# Side-chain requirements of a minibinder against a Streptomyces ABC system component

The target is the middle component of a three component ABC system from Streptomyces, possibly a single domain of it, with the sequence: MTQWLQPFTSQEESALFNPAFLAAVIRKSAEHYQTEADEPMPISLAFLVVPAAMSKRIRDTFPLTKATSLVVWVEAHERERLILQTNTSALAPAVRKGLILGAQADLFSLRDAKITATSARRIKNLVSLSQGSAEVKHILKVAERLGKSFARSGDVASIFSTWGVSAR

The starting design is a 69-residue minibinder with the sequence: MTLQEIVKEKYSKMSEENKEVVKKAVKRNTGVDSIDNLSEYEADYANDYILLVTLTGGKEEVYEIFIDF

Predicted starting complex, target first:
């Protein structure tokens, strides 16, 4: 039994916290980051994407349009910021397993501490991970939006500072 | 074969440079100086980190990114 599942003990939540789905979430964010920034997503941002996209409270309030500045939204949403801080620590082991599985499955490469999404023509079945669930589709849309938002926000240190998350 | 034994085997095959990266990460995140007597939790961390160092090409900045939040 992996300890990282304990904060999410419902059967529905546990079914989504598998490494294959988390790899898909990470890839979704990375592909949109690299399109927006014209460079691959820094690997550390996966540790913010997953806890943010997997939190229903954050998903329900997070803006899905490009018009809203990430900094502005986070400053106005202290509760969501605090939820992310807690969940980043709790989900870091799960994010690592998603990164490992995603790289081994060639969904992305991790070279040079950047997540480079593999060409979509080489990825055969991401759709099957999202079929039949509005929740899964919403998670992936938030991951897309986070990737675009992080690409616009500047350097990694600024993004982490905005969320109030520090590495030990 | 236990996870601890798997970690020892994987670690022994790494370059000396990558061994040092892994040792630093394990020490910083668990307080343990050696990979020889890891708990199951510590071994799971070490195994994942060994894999990530390999997949990223052994870059030291990866060590800083994968520290526990």
């Amino acid at each position: 039994m992996t300890q990282w599942l304990q904060p999410f003990t419902s059967q529905e939540e546990s079914a989504l916290f598998n490494p294959a789905f988390l790899a898909a979430v990470i890839r979704k964010s990375a592909e949109h980051y690299q399109t927006e920034a014209d460079e691959p997503m820094p690997i550390s941002l996966a540790f913010l994407v997953v806890p943010a996209a997997m939190s229903k409270r954050i998903r329900d309030t997070f803006p899905l349009t490009k018009a809203t500045s990430l900094v502005v939204w986070v400053e106005a949403h202290e509760r969501e910021r605090l939820i992310l801080q807690t969940n980043t620590s709790a989900l870091a082991p799960a994010v690592r397993k998603g990164l490992i599985l995603g790289a081994q499955a060639d969904l992305f490469s991790l070279r040079d501490a950047k997540i480079t999404a593999t060409s979509a023509r080489r990825i055969k079945n991401l759709v099957s991970l999202s079929q039949g669930s509005a929740e899964v589709k919403h998670i992936l849309k938030v991951a897309e939006r986070l990737g675009k938002s992080f690409a616009r926000s500047g350097d990694v240190a600024s993004i982490f500072s905005t969320w109030g998350v520090s590495a030990r | 074969m236990t996870l601890q034994e798997i970690v020892k085997e994987k670690y022994s095959k790494m370059s000396e440079e990558n061994k040092e990266v892994v040792k630093k990460a394990v020490k910083r995140n668990t307080g343990v100086d050696s990979i020889d007597n890891l708990s199951e939790y510590e071994a799971d961390y070490a195994n994942d980190y060994i894999l990530l160092v390999t997949l990223t090409g052994g870059k030291e900045e990866v060590y800083e990114i994968f520290i526990d939040f």

The site centres on a helical stretch of the target that presents Arg96 and Lys97 beside the nonpolar Ile100 and Ala103. Helix 3 of the binder lies along it, offering aspartates and leucines. Helix 4 and the binder's tail reach target Ile43, Phe47 and Phe160, the target loop from Leu110 to Ala113, and the target's terminal Ala167 and Arg168.

All structures and effects described here come from a predictive model and may not reflect real binding. Each mutant is made from the reference, the best design at that point, and compared with it. Residues belong to the binder unless assigned to the target.

## The hydrophobic face of helices 3 and 4

The first mutant combines Leu51 to Val with Phe66 to Gln. Leu51 rests on target Ile100, while Phe66 lies against target Ile43 and Phe47 and hydrogen bonds through its backbone to target Arg96. This mutant is likely to bind far less avidly than the reference, and no reliable bound arrangement emerges. Both substitutions remove nonpolar surface from hydrophobic contacts, a plausible cause, though their shares cannot be separated.

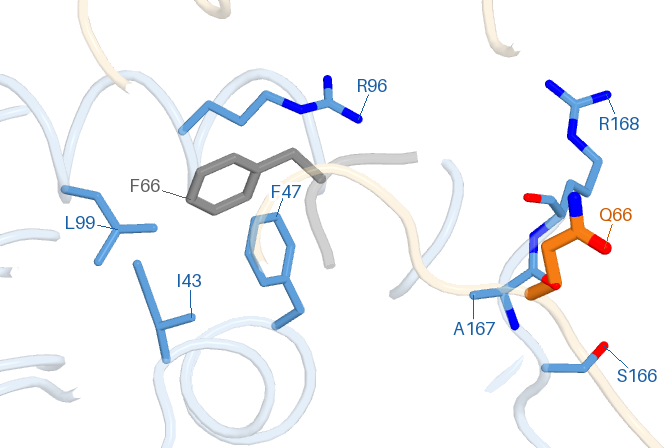
Phe66 to Gln near target Ile43, Phe47 and Arg96, with the old side chain in gray, the new one in orange and target residues in blue. Throughout, dashed lines are the polar contacts of just the one model drawn; the text counts only contacts that most of the models share.

Leu55 to Ala is paired with Glu64 to Tyr. Leu55 sits among target Ile100, Ala103 and Leu110, whereas Glu64 only grazes target Ala167. The predicted interaction suffers greatly, and the binder cannot be placed with confidence. Since the leucine has much the larger footprint, the space left by alanine is the likelier explanation.

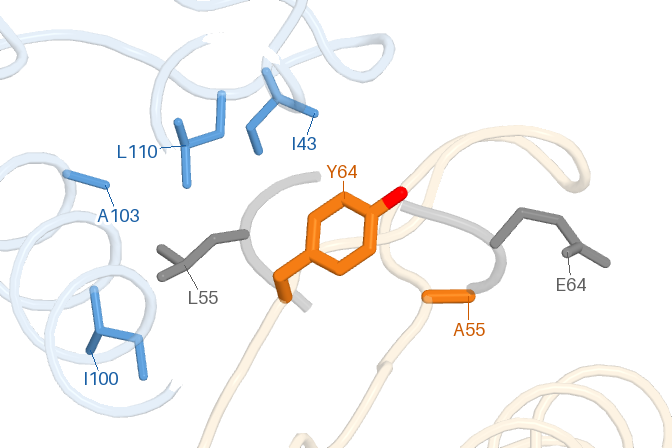
Leu55 to Ala and Glu64 to Tyr, overlaid on the reference pose with target Ile43, Ile100, Ala103 and Leu110.

Asp48 to Lys comes with Leu55 to Asp, at the same nonpolar patch. Asp48 forms a salt bridge with target Lys97 and also meets target Ile100. Following these substitutions, the modelled complex shows severely impaired binding and no settled geometry. Either could be responsible, as one sets lysine against lysine and the other brings a carboxylate into hydrophobic surroundings.

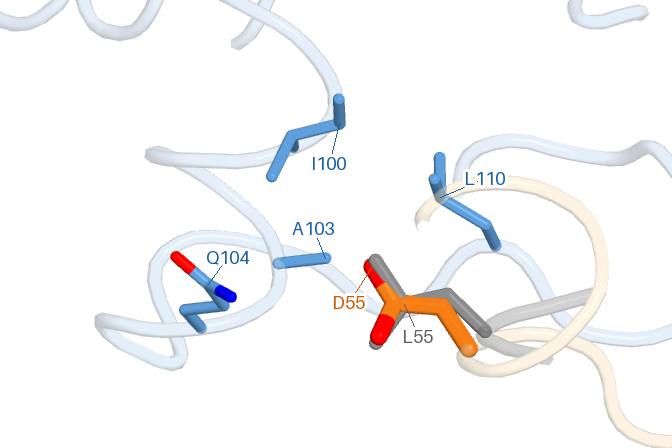
Leu55 to Asp, overlaid on the reference pose with target Ile100, Ala103, Gln104 and Leu110.

## The binder's tail and the target's C terminus

Asp68 to Asn is made alone. The aspartate holds target Arg168 by a salt bridge and a hydrogen bond between backbones. For this mutant, binding probably improves, and it becomes the reference. Asn68 gives up those links and settles against target Ala167. Target Arg96 gains a salt bridge from Asp48 and a hydrogen bond from the backbone of Phe69, which leaves target Ser89 and Ala167. The neutral amide may free the tail to seat itself in a way that outweighs the lost ion pair.

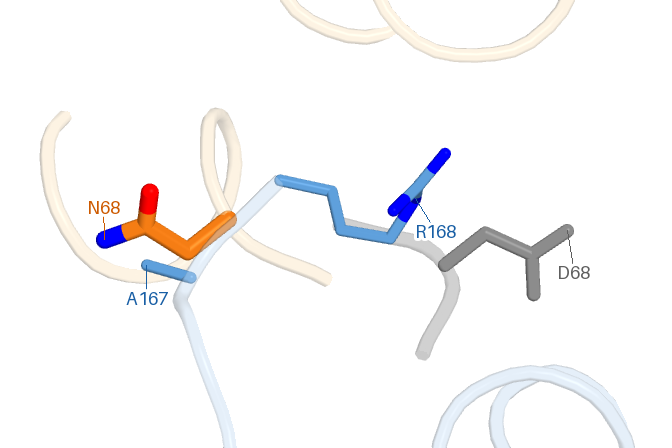
Asp68 to Asn beside target Ala167 and Arg168, with the old binder overlaid on the new pose.

## Helix 3, its surroundings and the terminal phenylalanine

With Asn68 in place, Arg28 to Leu is combined with Leu55 to Lys. Arg28, in helix 2, now only brushes target Arg168, and Leu55 contacts target Ile100 and Ala103. The interface is likely much worse than that of the reference, and the model finds no dependable way to dock the binder. The cost of burying a charge at position 55 seems a better explanation than the loss of a marginal arginine contact.

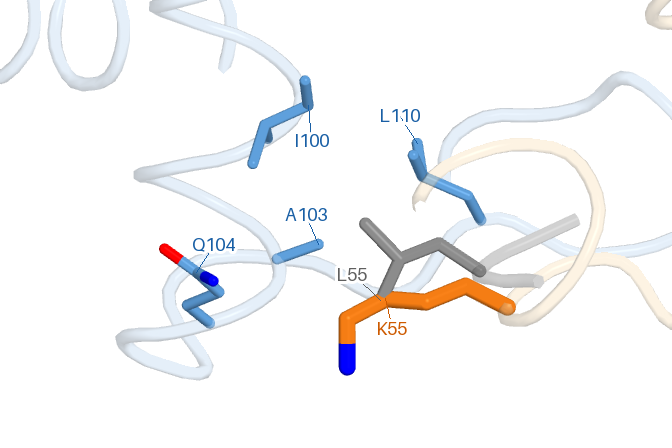
Leu55 to Lys among target Ile100, Ala103, Gln104 and Leu110.

Leu52 to Asp accompanies Glu61 to Asp. Leu52 lies across target Arg96 and Ile100, and Glu61 sits near the like charge of target Asp112. The mutant is expected to bind much less avidly than the reference, with its position on the target unresolved. Position 61 keeps its charge, so suspicion falls on position 52, where a short acid could hardly reproduce the packing of leucine.

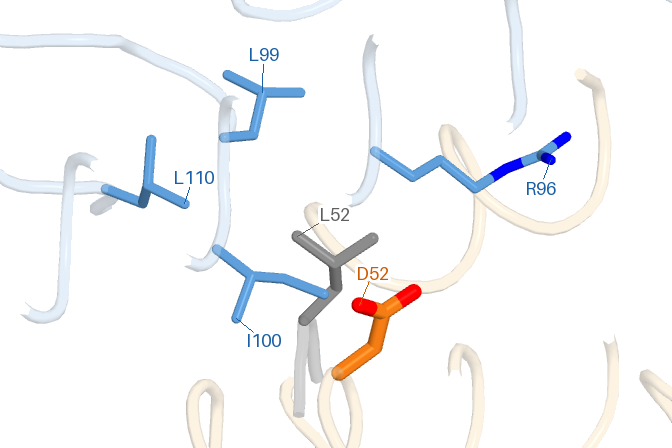
Leu52 to Asp with target Arg96, Leu99, Ile100 and Leu110.

Tyr49 to Gln is tried together with Leu55 to Lys. The tyrosine makes slight contact with target Arg96, and the leucine covers target Ile100 and Ala103. The computed interaction suffers heavily, leaving no trustworthy contacts to inspect. Lys55 has now given this result with different companions, which implicates it without strictly isolating it.

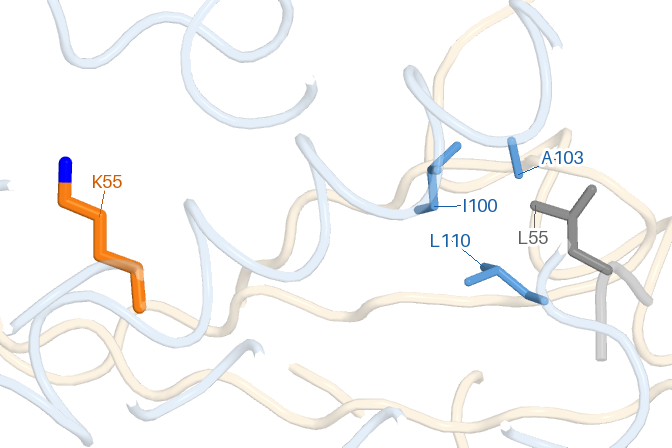
Leu55 to Lys, overlaid on the reference pose with target Ile100, Ala103 and Leu110.

The next mutant carries Thr56 to Tyr and Phe69 to Met. Thr56 touches target Leu110 and shares a backbone hydrogen bond with target Asp112, while the ring of Phe69 nests among target Phe47, Thr88 and Phe160. After these substitutions, the complex is predicted to show greatly impaired binding, and its arrangement is uncertain. Tyrosine may crowd the target loop, methionine may fit the aromatic neighbours less well than a flat ring, or both.

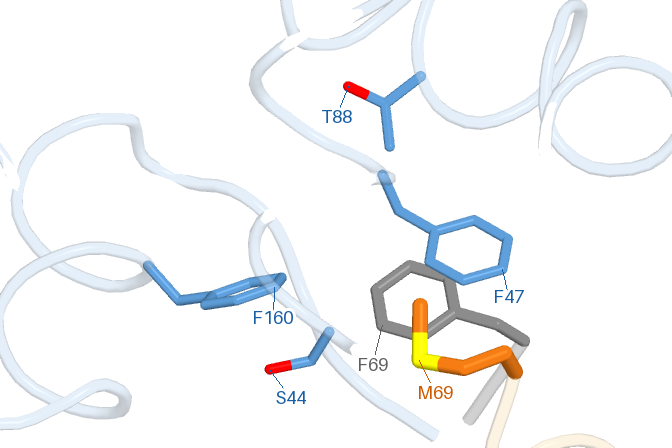
Phe69 to Met with target Ser44, Phe47, Thr88 and Phe160.

Leu52 to His and Phe69 to Tyr alter, respectively, the contact with target Arg96 and Ile100 and the ring beside target Phe47 and Phe160. Binding probably deteriorates sharply, and no convincing placement is found. Each substitution keeps substantial bulk but adds polar atoms, suggesting that at least one of these sites cannot offer them hydrogen bonding partners.

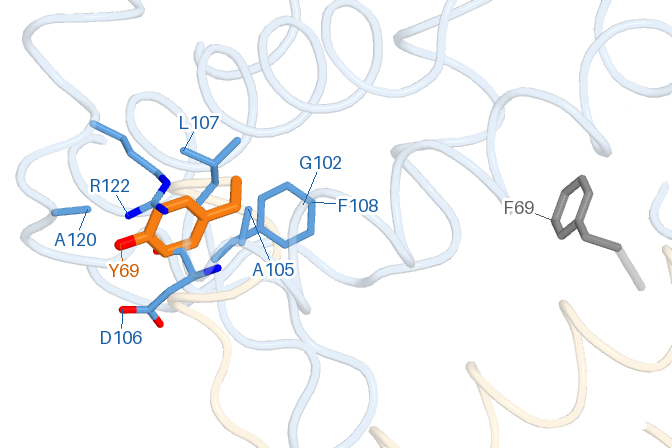
Phe69 to Tyr, overlaid on the reference pose with target residues including Gly102, Ala105, Asp106 and Phe108.

Asn37 to Lys changes a loop residue that has no consistent contact with the target. The interface is likely about equal to that of the reference, and the substitution is not retained. Lysine finds no steady partner either, presumably because this position faces solvent.

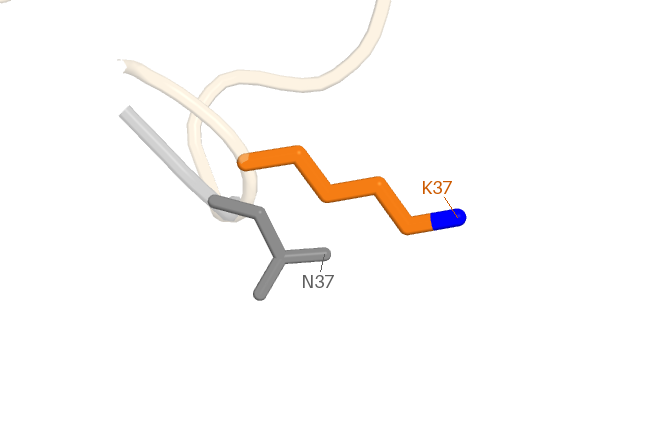
Asn37 to Lys, with no target residue near enough to be drawn.

Tyr49 to Glu is joined by Leu55 to Trp, replacing a light touch on target Arg96 and the packing against target Ile100 and Ala103. The mutant is likely to bind far less avidly than the reference and has no well-defined bound position. Tryptophan is hydrophobic but may be too large for this patch, although a contribution from Glu49 cannot be excluded.

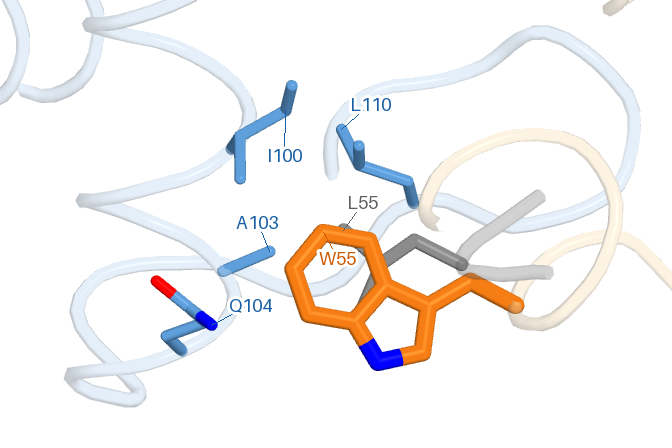
Leu55 to Trp among target Ile100, Ala103, Gln104 and Leu110.

Leu52 to Ile is combined with Phe69 to Glu. The leucine lies on target Arg96 and Ile100, and the phenylalanine on target Phe47, Thr88 and Phe160. The predicted interaction suffers severely, and the model cannot settle on a complex. A carboxylate among aromatic rings is the more obvious liability, but β-branched isoleucine could also disturb helix 3 or its packing.

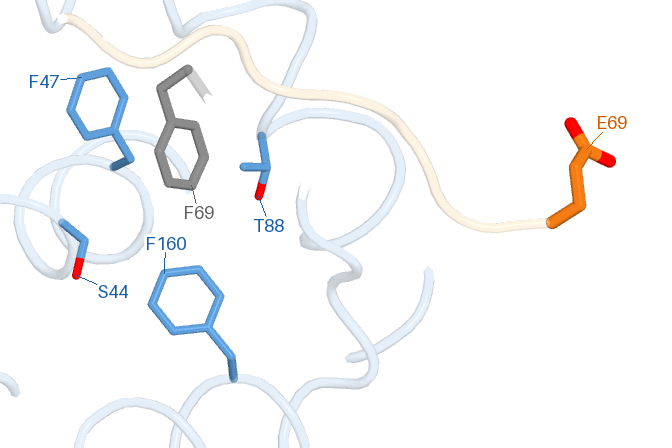
Phe69 to Glu, overlaid on the reference pose with target Ser44, Phe47, Thr88 and Phe160.

## Contacts with the target's loops

A broader mutant contains Arg28 to Asp, Leu55 to Asp, Val62 to Asn and Ile65 to Leu. Arg28 and Val62 lightly touch target Arg168 and Ala113, respectively, while Leu55 meets target Ile100 and Ala103 and Ile65 meets target Ile43. With these substitutions, the modelled complex shows badly impaired binding and no reliable structure. Asp55 is a natural suspect, given the earlier charged replacements, but the others may add to the damage.

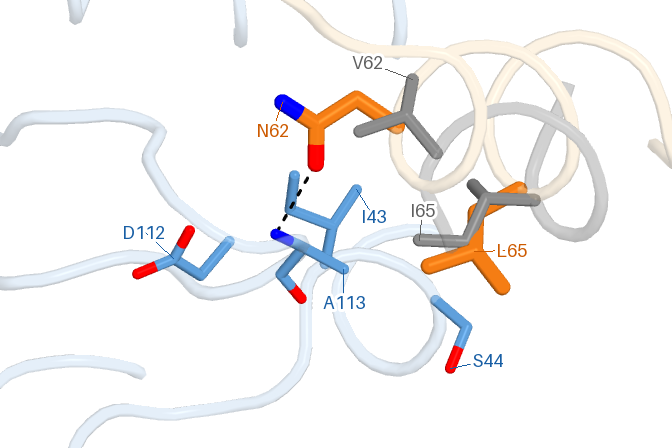
Ile65 to Leu and Val62 to Asn with target Ile43, Ser44, Asp112 and Ala113.

Another combines Arg28 to Met, Tyr45 to Gln, Leu55 to Val and Thr56 to Asp. In the reference, Arg28 skims target Arg168, Tyr45 leans on target Arg96, Leu55 covers target Ile100 and Ala103, and Thr56 engages target Leu110 and Asp112. Binding probably deteriorates, though less drastically than in the other mutants at position 55.

Met28 remains marginal, and Gln45 contacts target Pro93. Both Gln45 and Tyr49 hydrogen bond to target Arg96, which loses its salt bridge with Asp48. Asp56 lies against target Arg111 and hydrogen bonds to the backbone of target Asp112 and Ala113. Val55 touches target Leu110 in place of target Ile100 and Ala103. Valine may preserve enough nonpolar contact to keep the binder seated, but the new hydrogen bonds apparently do not repay what is lost.

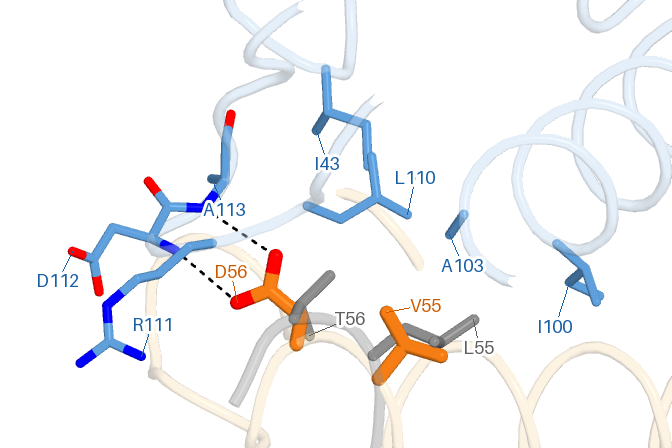
Thr56 to Asp and Leu55 to Val with target Ile100, Ala103 and the target loop from Leu110 to Ala113.

Ile67 to Asp replaces a helix 4 residue that just reaches target Arg168. The interface is likely worse than that of the reference. Despite the nearby arginine, Asp67 makes no lasting target contact. Phe66 gains contact with target Leu99, but Asp48 loses its bridge to target Arg96, and target Asp112 loses both its backbone bond with Thr56 and a salt bridge with Lys59. Aspartate, a poor helix former, may unsettle the end of helix 4 and shift the binder.

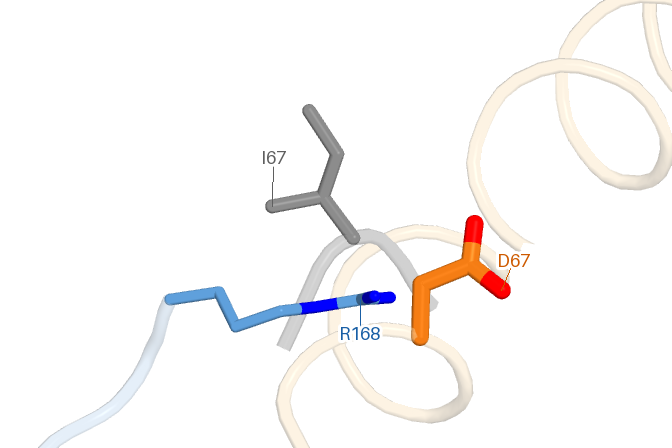
Ile67 to Asp beside target Arg168.

Asp48 to Thr, Tyr49 to Leu, Ile67 to Leu and Asn68 to Phe are introduced together. Asp48 bridges target Arg96 and Lys97 and touches target Ile100, and Asn68 rests on target Ala167. Tyr49 and Ile67 make glancing contacts with target Arg96 and Arg168, respectively. The mutant is expected to bind far less avidly than the reference and cannot be positioned reliably. Removing the acid that faces both basic residues is a plausible cause, as is the bulk of Phe68.

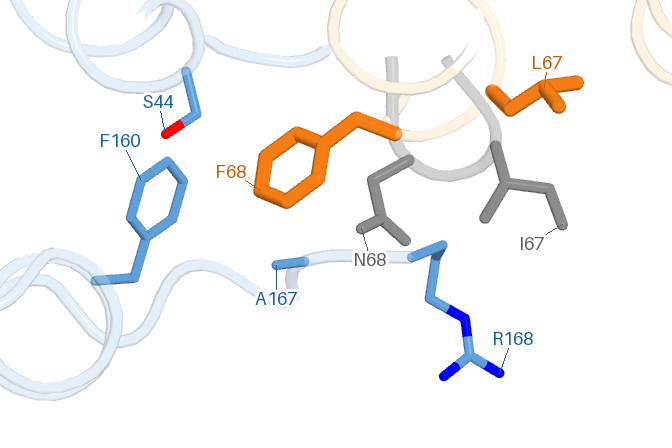
Asn68 to Phe and Ile67 to Leu with target Ser44, Phe160, Ala167 and Arg168.

## The margins and centre of helix 3

Glu40 to Ala and Tyr41 to Lys fall at the start of helix 3, where neither original residue has a steady target contact. The predicted interaction benefits, and both substitutions join Asn68 in the reference. Ala40 remains out of contact, and Lys41 only grazes target Gln3. Tyr49 gains a hydrogen bond to target Arg96, while the salt bridges from Asp48 to target Arg96 and from Lys59 to target Asp112 disappear, so neither bridge seems indispensable. These contacts do not readily explain the gain, which might reflect reduced repulsion within an acidic stretch of the binder.

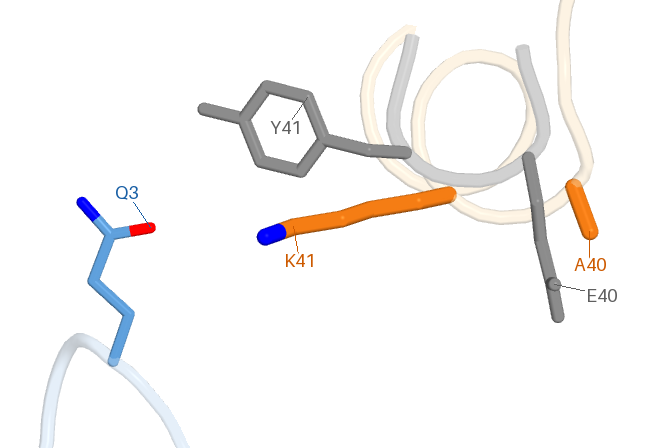
Tyr41 to Lys and Glu40 to Ala with target Gln3.

On this background come Lys8 to Arg in helix 1, Val21 to Ile in helix 2, and Tyr49 to Phe and Val53 to Ile in helix 3. Only Tyr49 engages the target, lying against and hydrogen bonding to its Arg96. Following these substitutions, the complex shows improved predicted binding, and the mutant becomes the reference.

None of the new side chains contacts the target consistently. Asp48 regains its salt bridge with target Arg96 and packs against that residue instead of target Lys97, and Ile65 reaches target Ser44. Leu55 and Thr56 lose contact with target Leu110 and Ala113, respectively. Better packing within the binder may position its helices more favorably, but no single substitution can be credited.

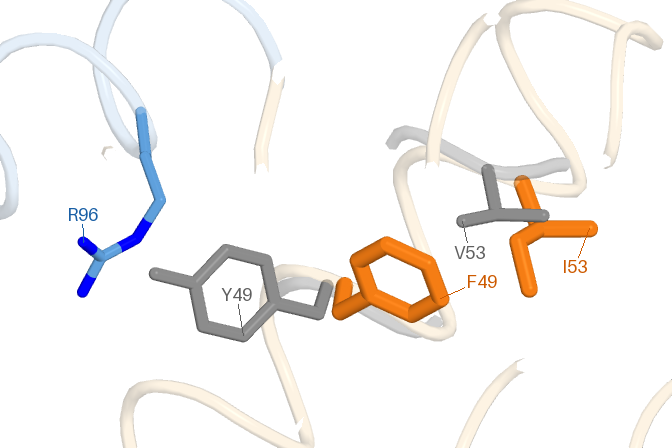
Tyr49 to Phe and Val53 to Ile with target Arg96.

Leu52 to Met is then made alone, where leucine lies across target Arg96 and Ile100. Binding probably deteriorates, so leucine is retained. Met52 keeps contact with target Ile100 but exchanges target Arg96 for target Leu110. Asp48 resumes packing against target Lys97, while Ile65 leaves target Ser44 and Phe66 leaves target Phe47 and Leu99. The longer, unbranched side chain may displace helix 4, implying that shape matters here as well as hydrophobicity.

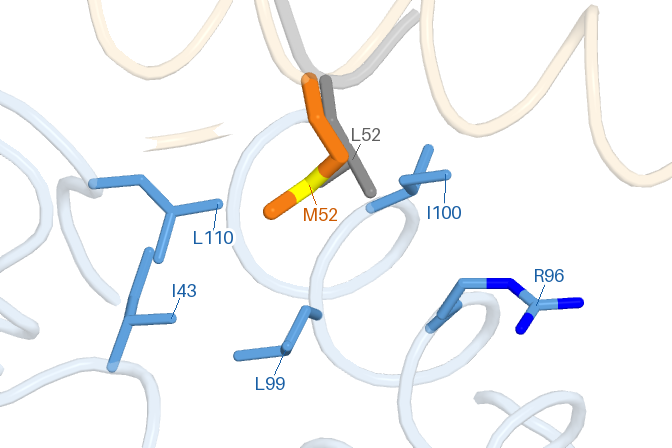
Leu52 to Met with target Ile43, Arg96, Leu99, Ile100 and Leu110.

## The interface as a whole

The best design overall carries Lys8 to Arg, Val21 to Ile, Glu40 to Ala, Tyr41 to Lys, Tyr49 to Phe, Val53 to Ile and Asp68 to Asn. Its interface is modelled with confidence, and it is predicted to bind far better than the starting design.

Its sequence is: MTLQEIVREKYSKMSEENKEIVKKAVKRNTGVDSIDNLSAKEADYANDFILLITLTGGKEEVYEIFINF

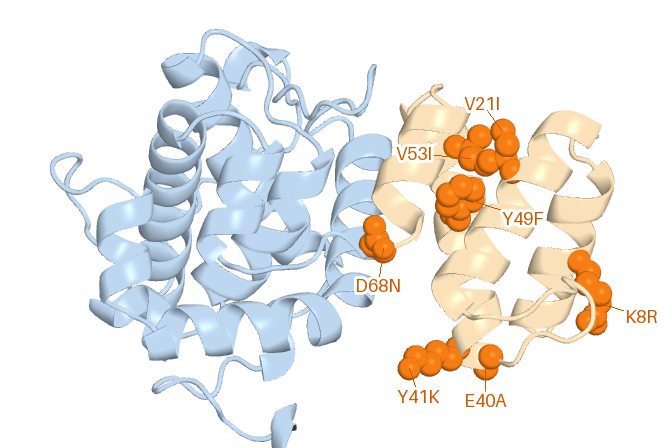
The final complex, with the target in pale blue, the binder in pale orange and side chains that differ from the start as orange spheres.

The predictions favor a binder with two hydrophobic anchors. Leu51, Leu52 and Leu55 surround target Ile100, and medium-sized aliphatic side chains appear to suit these positions, with even methionine falling short at 52. Phe66 and Phe69 supply aromatic rings beside target Phe47, the latter also reaching target Thr88, Ala92 and Phe160, while Ile65 covers target Ile43. Much of this evidence comes from combined substitutions, so it supports the clusters more firmly than any one member.

Around these anchors, the favored design places the acids Asp44 and Asp48 opposite target Arg96 and Lys97, lays Tyr45 against target Arg96, and uses neutral Asn68 to hydrogen bond to the backbone of target Ala167 and Arg168. The predictions argue against charge, added polarity or large changes of size in either anchor, against aspartate at position 67, and, less directly, against removing the acid at position 48. The expected gains come from leaving the anchors intact and adjusting the tail and residues at or beyond the edge of the interface.